A nanobody against a DUF427 protein, one mutation at a time

The target is a DUF427 domain-containing protein from Hyphomicrobiales. Its site combines an exposed strand near the N-terminus, a hydrophobic patch, and an acidic loop leading into a helix. Every structure here is predicted, and every binding outcome is computed from those structures rather than measured.

Target sequence: MVTATYSVSGPAPGFVSHPEHEVDIKLFRGTVTVTADGVQIASSKFAVLVRETNHSPVYYLPLEDVNAKVLRDSSHISRCPFKGKARYWNVKIGNHEIDNALWGYEMPYDEVLELAGLVAFYESKVEITATPST

Starting nanobody: QVQLQESGGGLVQSGGSLRLSCAASRNLLRFMTMGWYRQAPGNQRELVASITMFGNLLYVDSVKGRFTISRDIAENTVYLQMNSLNPEDTAVYYCKGRLIEGDDLRDYWGKGTQVTVSS

The predicted pose of the binder on its target:
């Protein structure tokens, strides 16, 4: 079993000014697959579904379930006041590179520790299919 | 309901080691994010280390390299190995579990175990 180690960023500051904001994380029972340019680039039975106030639900899945050969580092960074600092990757398939196709939180806030080591993809940039198990 | 029971605290000299255990009453660790928190007098309770249901490890910077969190799913137990202890590590240490199976998040706390590091 391979384990990875991450740092935490402490309590999320966003809940101080927005205590009504909710971030709900639950295990998705099923398989999530991700396809880019007709090529399957990820498949996971260990995805979580994140529901957040004023956001559409987002699947996160372990980075190790993504085909590492198509991943390229991105210098893009964003910050969520509830989840932490997101880092990004590009996806390259042949000569086509999809900028900032996925993101992850390597230093999540305390409230969302489960996201460490997980990544999410933009539905506008790749095809995401979630197939429930029964 | 999950009940968590810490053990292994005590008095140790600076530079010493302790191993904390957190026993869970149910065989649910594979669906739980487990963590160790600590609270010194006059301070807020703070996260020290966590292990997610996926086996990913998280540490605050002040303990990284000195503390190791681990779990034994078959024994329903989470451990915190604490090496190179110093007086700033003195606190009550709490085990926390978050169950993420099903529709509801549920947090469970142990009652705490005292760790005292003398100079």
């Amino acid at each position: 079993m391979v384990t990875a180690t991450y740092s935490v960023s402490g309590p999320a500051p966003g809940f101080v000014s927005h205590p009504e904001h909710e971030v709900d994380i639950k295990l998705f029972r099923g398989t999530v697959t991700v396809t880019a340019d007709g090529v399957q680039i990820a498949s996971s039975k260990f995805a979580v579904l994140v529901r957040e106030t004023n956001h559409s639900p987002v699947y996160y899945l372990p980075l190790e379930d993504v085909n590492a050969k198509v991943l390229r580092d991105s210098s893009h960074i964003s910050r969520c006041p509830f989840k932490g600092k997101a880092r990004y990757w590009n996806v390259k398939i042949g000569n086509h590179e999809i900028d900032n196709a996925l993101w992850g939180y390597e230093m999540p806030y305390d409230e969302v520790l489960e996201l460490a080591g997980l990544v999410a993809f933009y539905e506008s940039k790749v095809e995401i299919t979630a197939t429930p198990s029964t | 309901q999950v009940q968590l029971q810490e053990s292994g605290g005590g008095l140790v000299q600076s530079g010493g080691s302790l191993r904390l255990s957190c026993a869970a009453s149910r065989n649910l660790l594979r669906f739980m994010t487990m963590g160790w928190y600590r609270q010194a007098p006059g301070n807020q309770r703070e996260l020290v280390a966590s292990i997610t249901m996926f086996g990913n490890l998280l540490y605050v910077d002040s303990v990284k390299g000195r503390f190791t969190i681990s779990r034994d799913i078959a024994e329903n137990t989470v451990y915190l190995q604490m090496n190179s202890l110093n007086p700033e590590d003195t606190a009550v240490y709490y085990c926390k579990g978050r169950l993420i199976e099903g529709d509801d998040l549920r947090d469970y706390w142990g009652k705490g175990t005292q760790v005292t590091v003398s100079s």

Numbering is sequential along each chain and follows no antibody scheme. At the start, nanobody CDR2 residues Leu57 and Tyr59 pair their backbones with the target's N-terminal strand, while CDR3 reaches the target's Lys26, Arg29 and Glu114. This design is the first running best.

What happens when the nanobody's Arg98, in CDR3, becomes Ser? Predicted binding is sharply reduced. Arg98 forms a salt bridge with target Glu114 and a hydrogen bond to the backbone of target Glu111. Serine is uncharged and probably too short to reach either, though the variant cannot be placed reliably on the target.

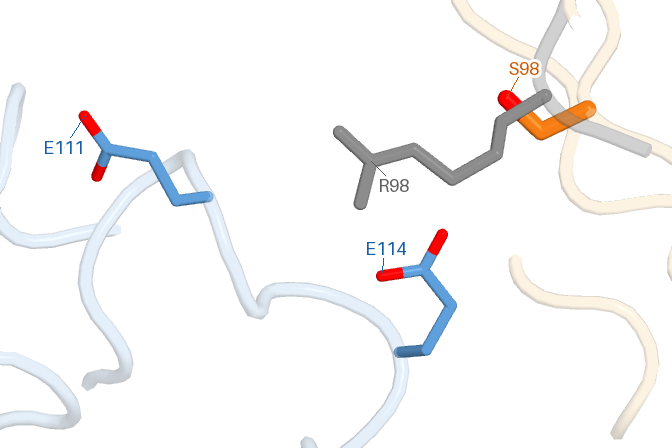
Arg98 to Ser, with the old side chain in gray, the new one in orange, and target Glu111 and Glu114 in blue. Only one of the repeated predictions is pictured each time, with dashes for its possible hydrogen bonds; the text counts only contacts that most of the models share.

How does Tyr59 to Asn, in CDR2, fare? It is predicted to destabilize the complex greatly. Asparagine keeps the backbone hydrogen bonds to target Tyr6 and Val8 but loses tyrosine's packing against target Thr5. Hydrogen bonds from nanobody Thr33 to target Glu114 and from nanobody Lys64 to target Ser7 also disappear. Backbone pairing apparently needs side-chain support here.

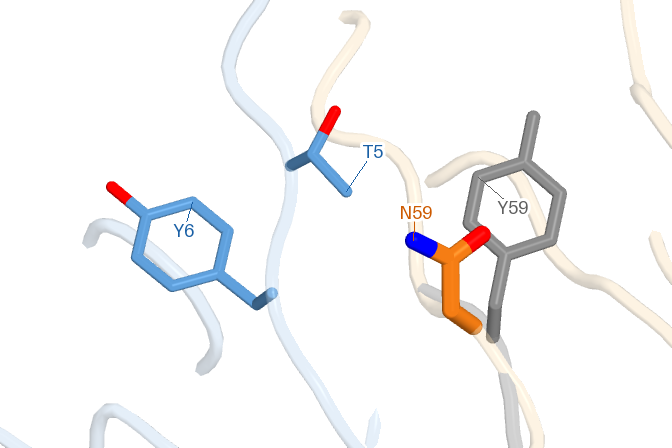
Tyr59 to Asn, beside target Thr5 and Tyr6.

What does Leu105 to Phe do in CDR3? The mutation is predicted to weaken binding. Leucine only grazes target Asp24 and Ile25, and the ring merely extends that light contact to Lys26. Nanobody Ser50 gains packing against target Leu113, but nanobody Thr33 loses its hydrogen bond to target Glu114. The added bulk seems to find no pocket.

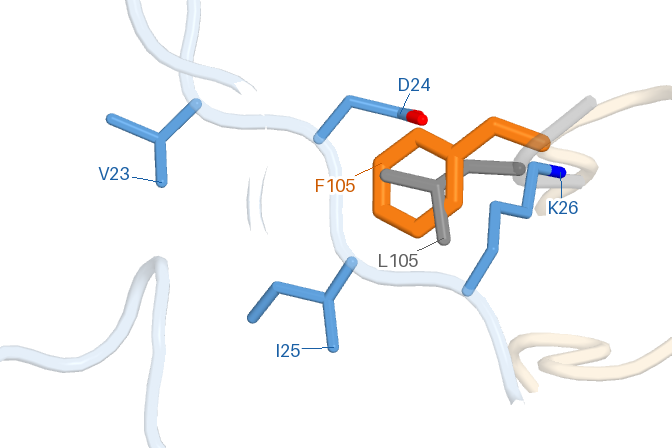
Leu105 to Phe, near target Asp24, Ile25 and Lys26.

What follows from Leu58 to Ser in CDR2? Predicted binding falls steeply. Leu58 nestles among the target's Tyr6, Val8, Pro108, Leu113 and Ala116, bridging strand and helix. The variant has no dependable modelled position, but a small polar side chain would plausibly leave this hydrophobic hollow empty.

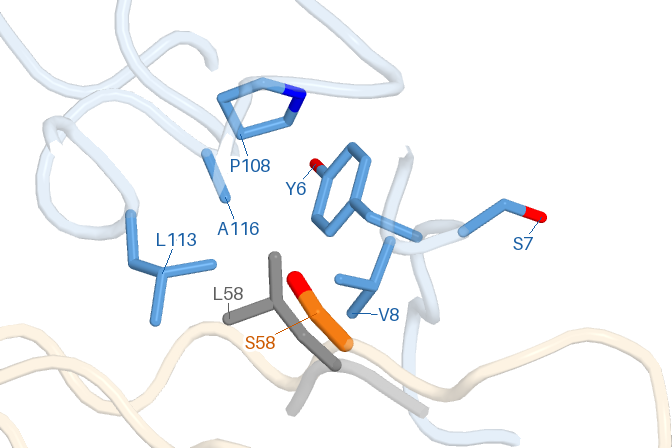
Leu58 to Ser, among target Tyr6, Val8, Pro108, Leu113 and Ala116.

How does the complex respond to Glu101 to Leu in CDR3? Predicted binding is improved, and this variant becomes the running best. A salt bridge with target Arg29 gives way to packing against the same residue, and nanobody Leu105 settles against target Asp24. Arginine offers a hydrocarbon stem as well as a charge, and covering it may be worth more than an ion pair that competes with water.

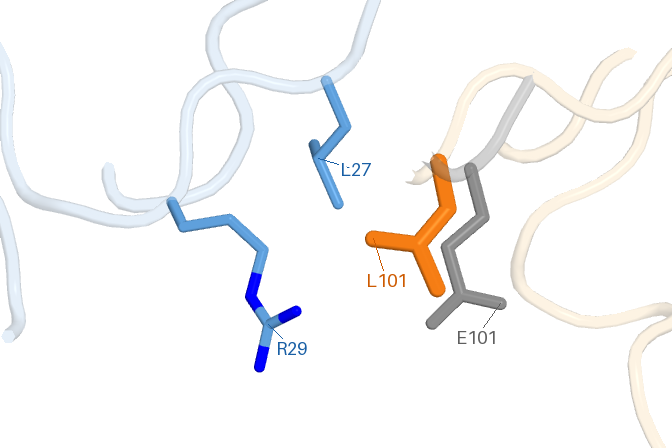
Glu101 to Leu, next to target Leu27 and Arg29.

With Leu101 carried forward, what does Asn56 to Asp do in CDR2? It is predicted to weaken binding severely. Packing against target Tyr6 remains, but the hydrogen bond shifts from the backbone of target Ala116 to that of Ala4. Nanobody Phe31, Leu58 and Asp104 lose contacts with target Leu27, Pro108 and Lys26, respectively. Since the shape hardly changes, the likely cause is a negative charge partly shielded from water.

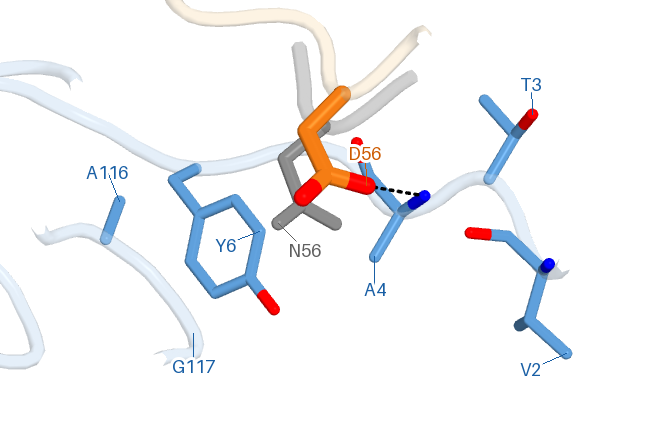
Asn56 to Asp, with target Ala4, Tyr6 and Ala116.

And Asn56 to Ile? Predicted binding is reduced, though less than with aspartate. Isoleucine rests against target Tyr6 and Ala116 without asparagine's hydrogen bond, and nanobody Leu47 loses its packing against target Leu113. Together, the two variants suggest that a neutral polar side chain best suits this spot beside the target's backbone.

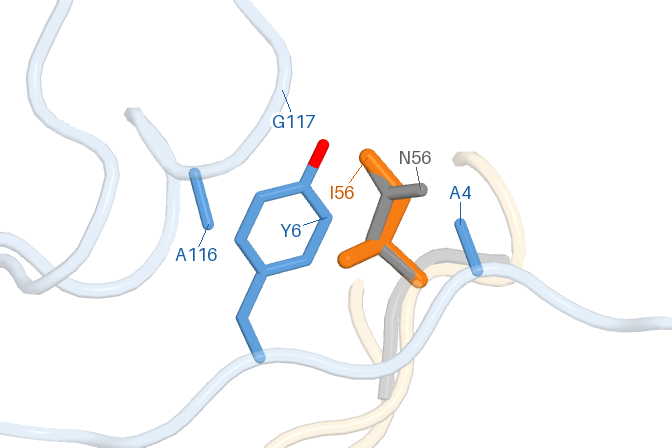
Asn56 to Ile, with target Ala4, Tyr6, Ala116 and Gly117.

What is the effect of Thr52 to Tyr in CDR2? This mutation is predicted to destabilize the complex markedly. Threonine only brushes target Leu113 and Glu114, and with tyrosine no trustworthy arrangement of the two proteins emerges. The ring probably collides with the helix, since light contact need not mean spare room.

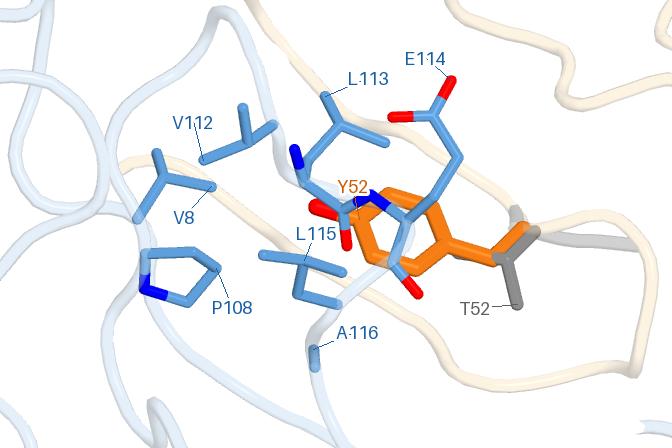
Thr52 to Tyr, laid onto the earlier design's pose near target Leu113 and Glu114.

What about the neighboring CDR2 mutation, Met53 to Leu? It is predicted to strengthen binding and joins Leu101 in the running best. Methionine lies against target Leu27, whereas leucine meets target Glu114, as nanobody Thr52 now does too. Nanobody Tyr59 and Asp61 regain hydrogen bonds to target Val8 and Ser7, while nanobody Asp104 loses its bond to target Lys26. The less flexible leucine may help seat the whole loop.

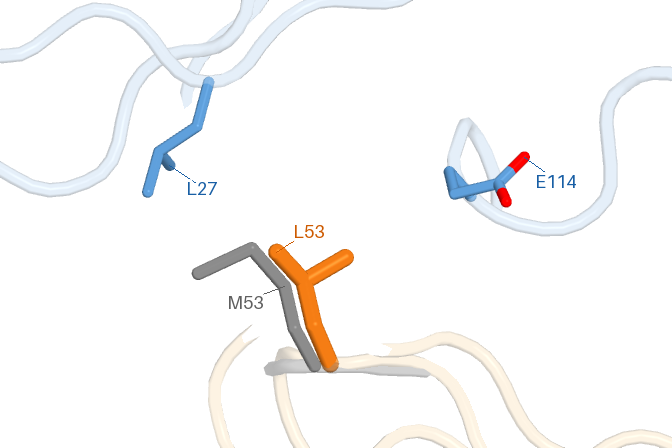
Met53 to Leu, alongside target Leu27 and Glu114.

How does Phe54 to Met, also in CDR2, turn out? The variant has reduced predicted binding. Phenylalanine covers the target's hydrophobic Phe46, Val48 and Leu118, while methionine holds only Phe46. Nanobody Thr33 loses its hydrogen bond and Leu53 its packing with target Glu114, although nanobody Ser50 gains contact with target Leu113. A slim chain seems to cover this patch less well than a ring.

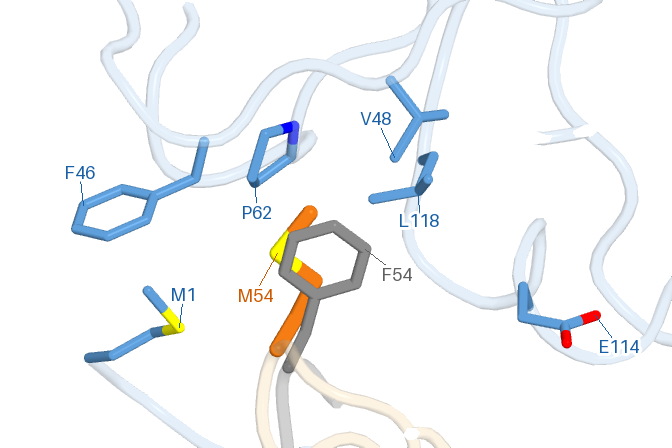
Phe54 to Met, facing target Phe46, Val48 and Leu118.

What if the mutation is instead Phe54 to Asn? Predicted binding drops much further. Asparagine only skims the target's Met1, Val2, Phe46 and Leu118. The surrounding contacts shift as they do with methionine, and nanobody Thr52 also stops packing against target Glu114. The order of Phe, Met and Asn suggests that this patch rewards broad nonpolar surface.

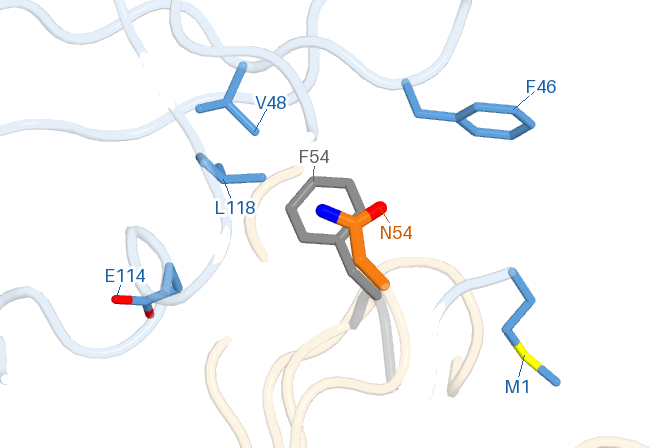
Phe54 to Asn, facing target Met1, Phe46, Val48 and Leu118.

What does Ser50 to Arg bring to CDR2? It is predicted to weaken binding greatly. Serine scarcely reaches target Leu113, while arginine lies against it and hydrogen bonds to the backbone of target Asp110. However, nanobody framework residue Leu47 loses its packing against both, and nanobody Thr52 loses its packing against target Glu114. The long side chain appears to make its contacts by displacing its neighbors.

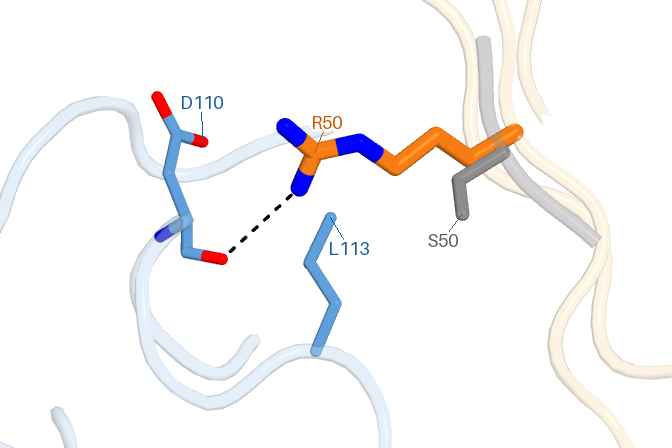
Ser50 to Arg, close to target Asp110 and Leu113.

How does Ile100 to Leu, in CDR3, compare with the running best? It is predicted to stabilize the complex and is kept alongside Leu53 and Leu101. The backbone hydrogen bond with target Leu27 stays, while side-chain packing moves from that residue to target Ile25 and Lys26. Nanobody Ser50, Leu53 and Phe54 gain packing against target Leu113, Leu27 and Met1, respectively. In exchange, nanobody Thr52 and Leu53 ease off target Glu114, and nanobody Asn56 loses its bond to target Ala116. Moving the side chain's branch point may allow a better overall fit.

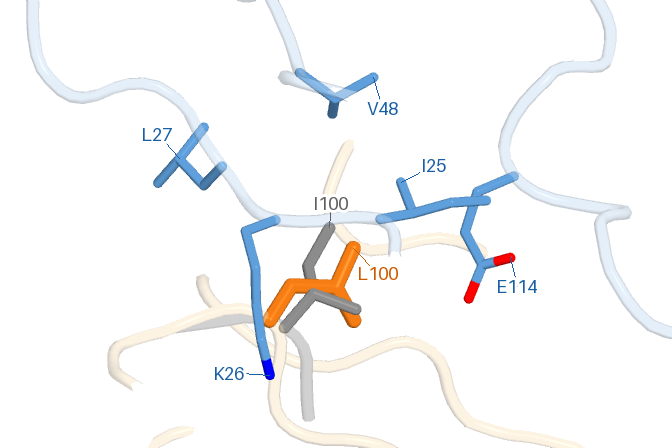
Ile100 to Leu, beside target Ile25, Lys26 and Leu27.

On this running best, what comes of Ser50 to Asn? Predicted binding is reduced. Both side chains sit against target Leu113. Nanobody Asn56 recovers its bond to target Ala116 and nanobody Leu58 its packing against target Pro108 and Ala116, but nanobody Thr33 loses its hydrogen bond to target Glu114. Even modest extra bulk may disturb the fit along the helix.

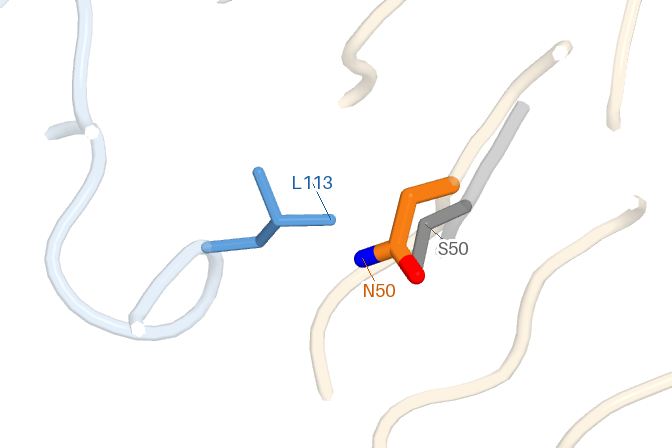
Ser50 to Asn, next to target Leu113.

How does Ser50 to Arg behave now that Leu100 is present? Again it is predicted to destabilize the complex substantially. Arginine keeps serine's contact with target Leu113 and adds a salt bridge to target Glu114, and nanobody residues 56 to 58 gain contacts too. Yet nanobody Leu47 again parts from target Asp110 and Leu113, and nanobody Thr33 loses its bond to target Glu114. A complementary charge apparently cannot pay for the crowding.

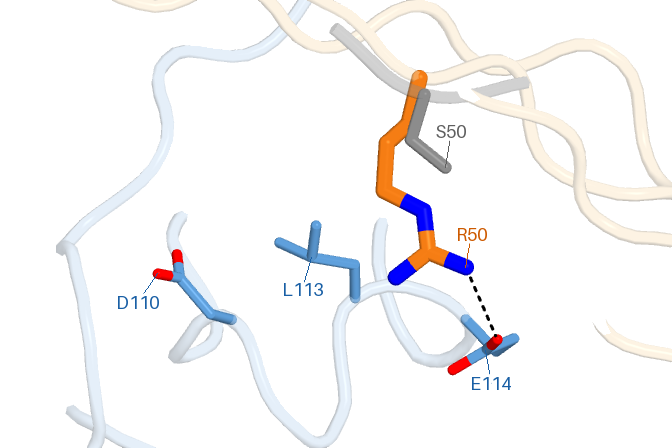
Ser50 to Arg, with target Asp110, Leu113 and Glu114.

Where does Leu105 to Ile, in CDR3, lead? Predicted binding is essentially unchanged, and the running best keeps leucine. Packing against target Asp24 loosens to glancing contact with Asp24 and Lys26. This peripheral position seems to accept either aliphatic shape more readily than the earlier aromatic ring.

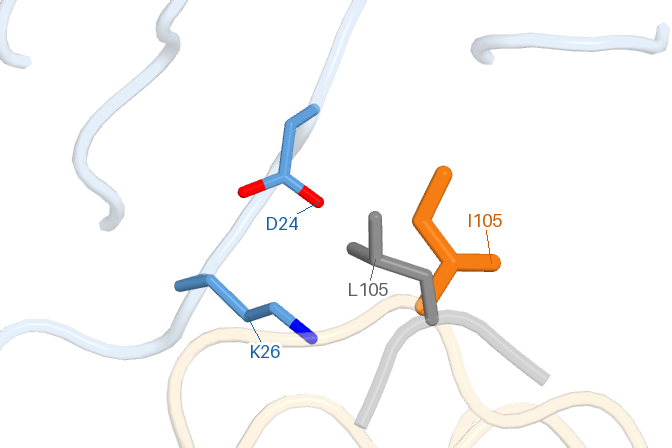
Leu105 to Ile, near target Asp24 and Lys26.

What results from Ser50 to Asp? The mutation is predicted to weaken binding. Aspartate meets target Leu113 just as serine does, so the contacts do not explain the difference. Repulsion from the acidic target surface may contribute, but limited room would better account for Asn, Asp and Arg together.

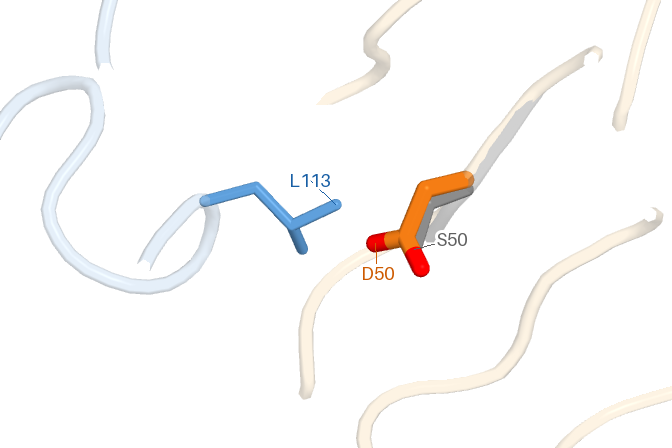
Ser50 to Asp, beside target Leu113.

The best design overall combines Met53 to Leu, Ile100 to Leu and Glu101 to Leu. Its interface is modelled with confidence, and its predicted binding is greatly improved over the start.

Final nanobody: QVQLQESGGGLVQSGGSLRLSCAASRNLLRFMTMGWYRQAPGNQRELVASITLFGNLLYVDSVKGRFTISRDIAENTVYLQMNSLNPEDTAVYYCKGRLLLGDDLRDYWGKGTQVTVSS

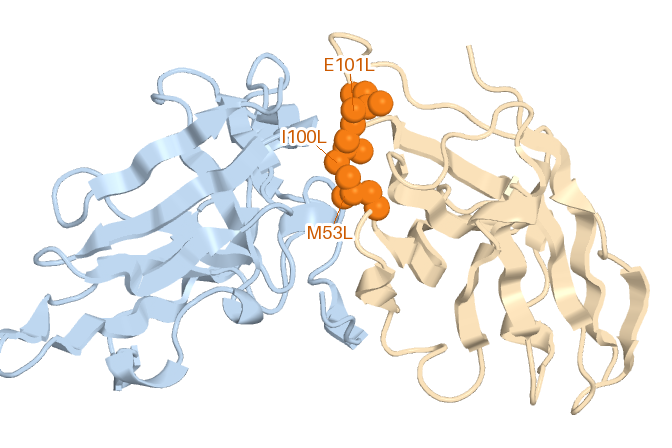
The whole final complex, with the target in pale blue, the nanobody in pale orange, and the side chains that differ from the start as orange spheres.

For this target, the predictions favor a binder that pairs its CDR2 backbone with the N-terminal strand and supports that pairing with side chains. On the binder, Tyr59 should lie over target Thr5, Leu58 should fill the hollow between strand and helix, and aromatic Phe54 should cover target Phe46, Val48 and Leu118. Binder Arg98 supplies a long, positive partner for target Glu114, and neutral, polar Asn is preferred at position 56. Leucine is favored at binder positions 53, 100 and 101, facing the target stretch from Ile25 to Arg29.

The predictions disfavor anything larger than serine among the residues tried at binder position 50, an aromatic ring at 52 or 105, a negative charge at 56, and small polar replacements at 54, 58, 59 or 98. They also favor preserving binder Leu47's packing against target Leu113 and binder Thr33's hydrogen bond to target Glu114, whose loss repeatedly accompanies weaker predicted binding even when new contacts appear.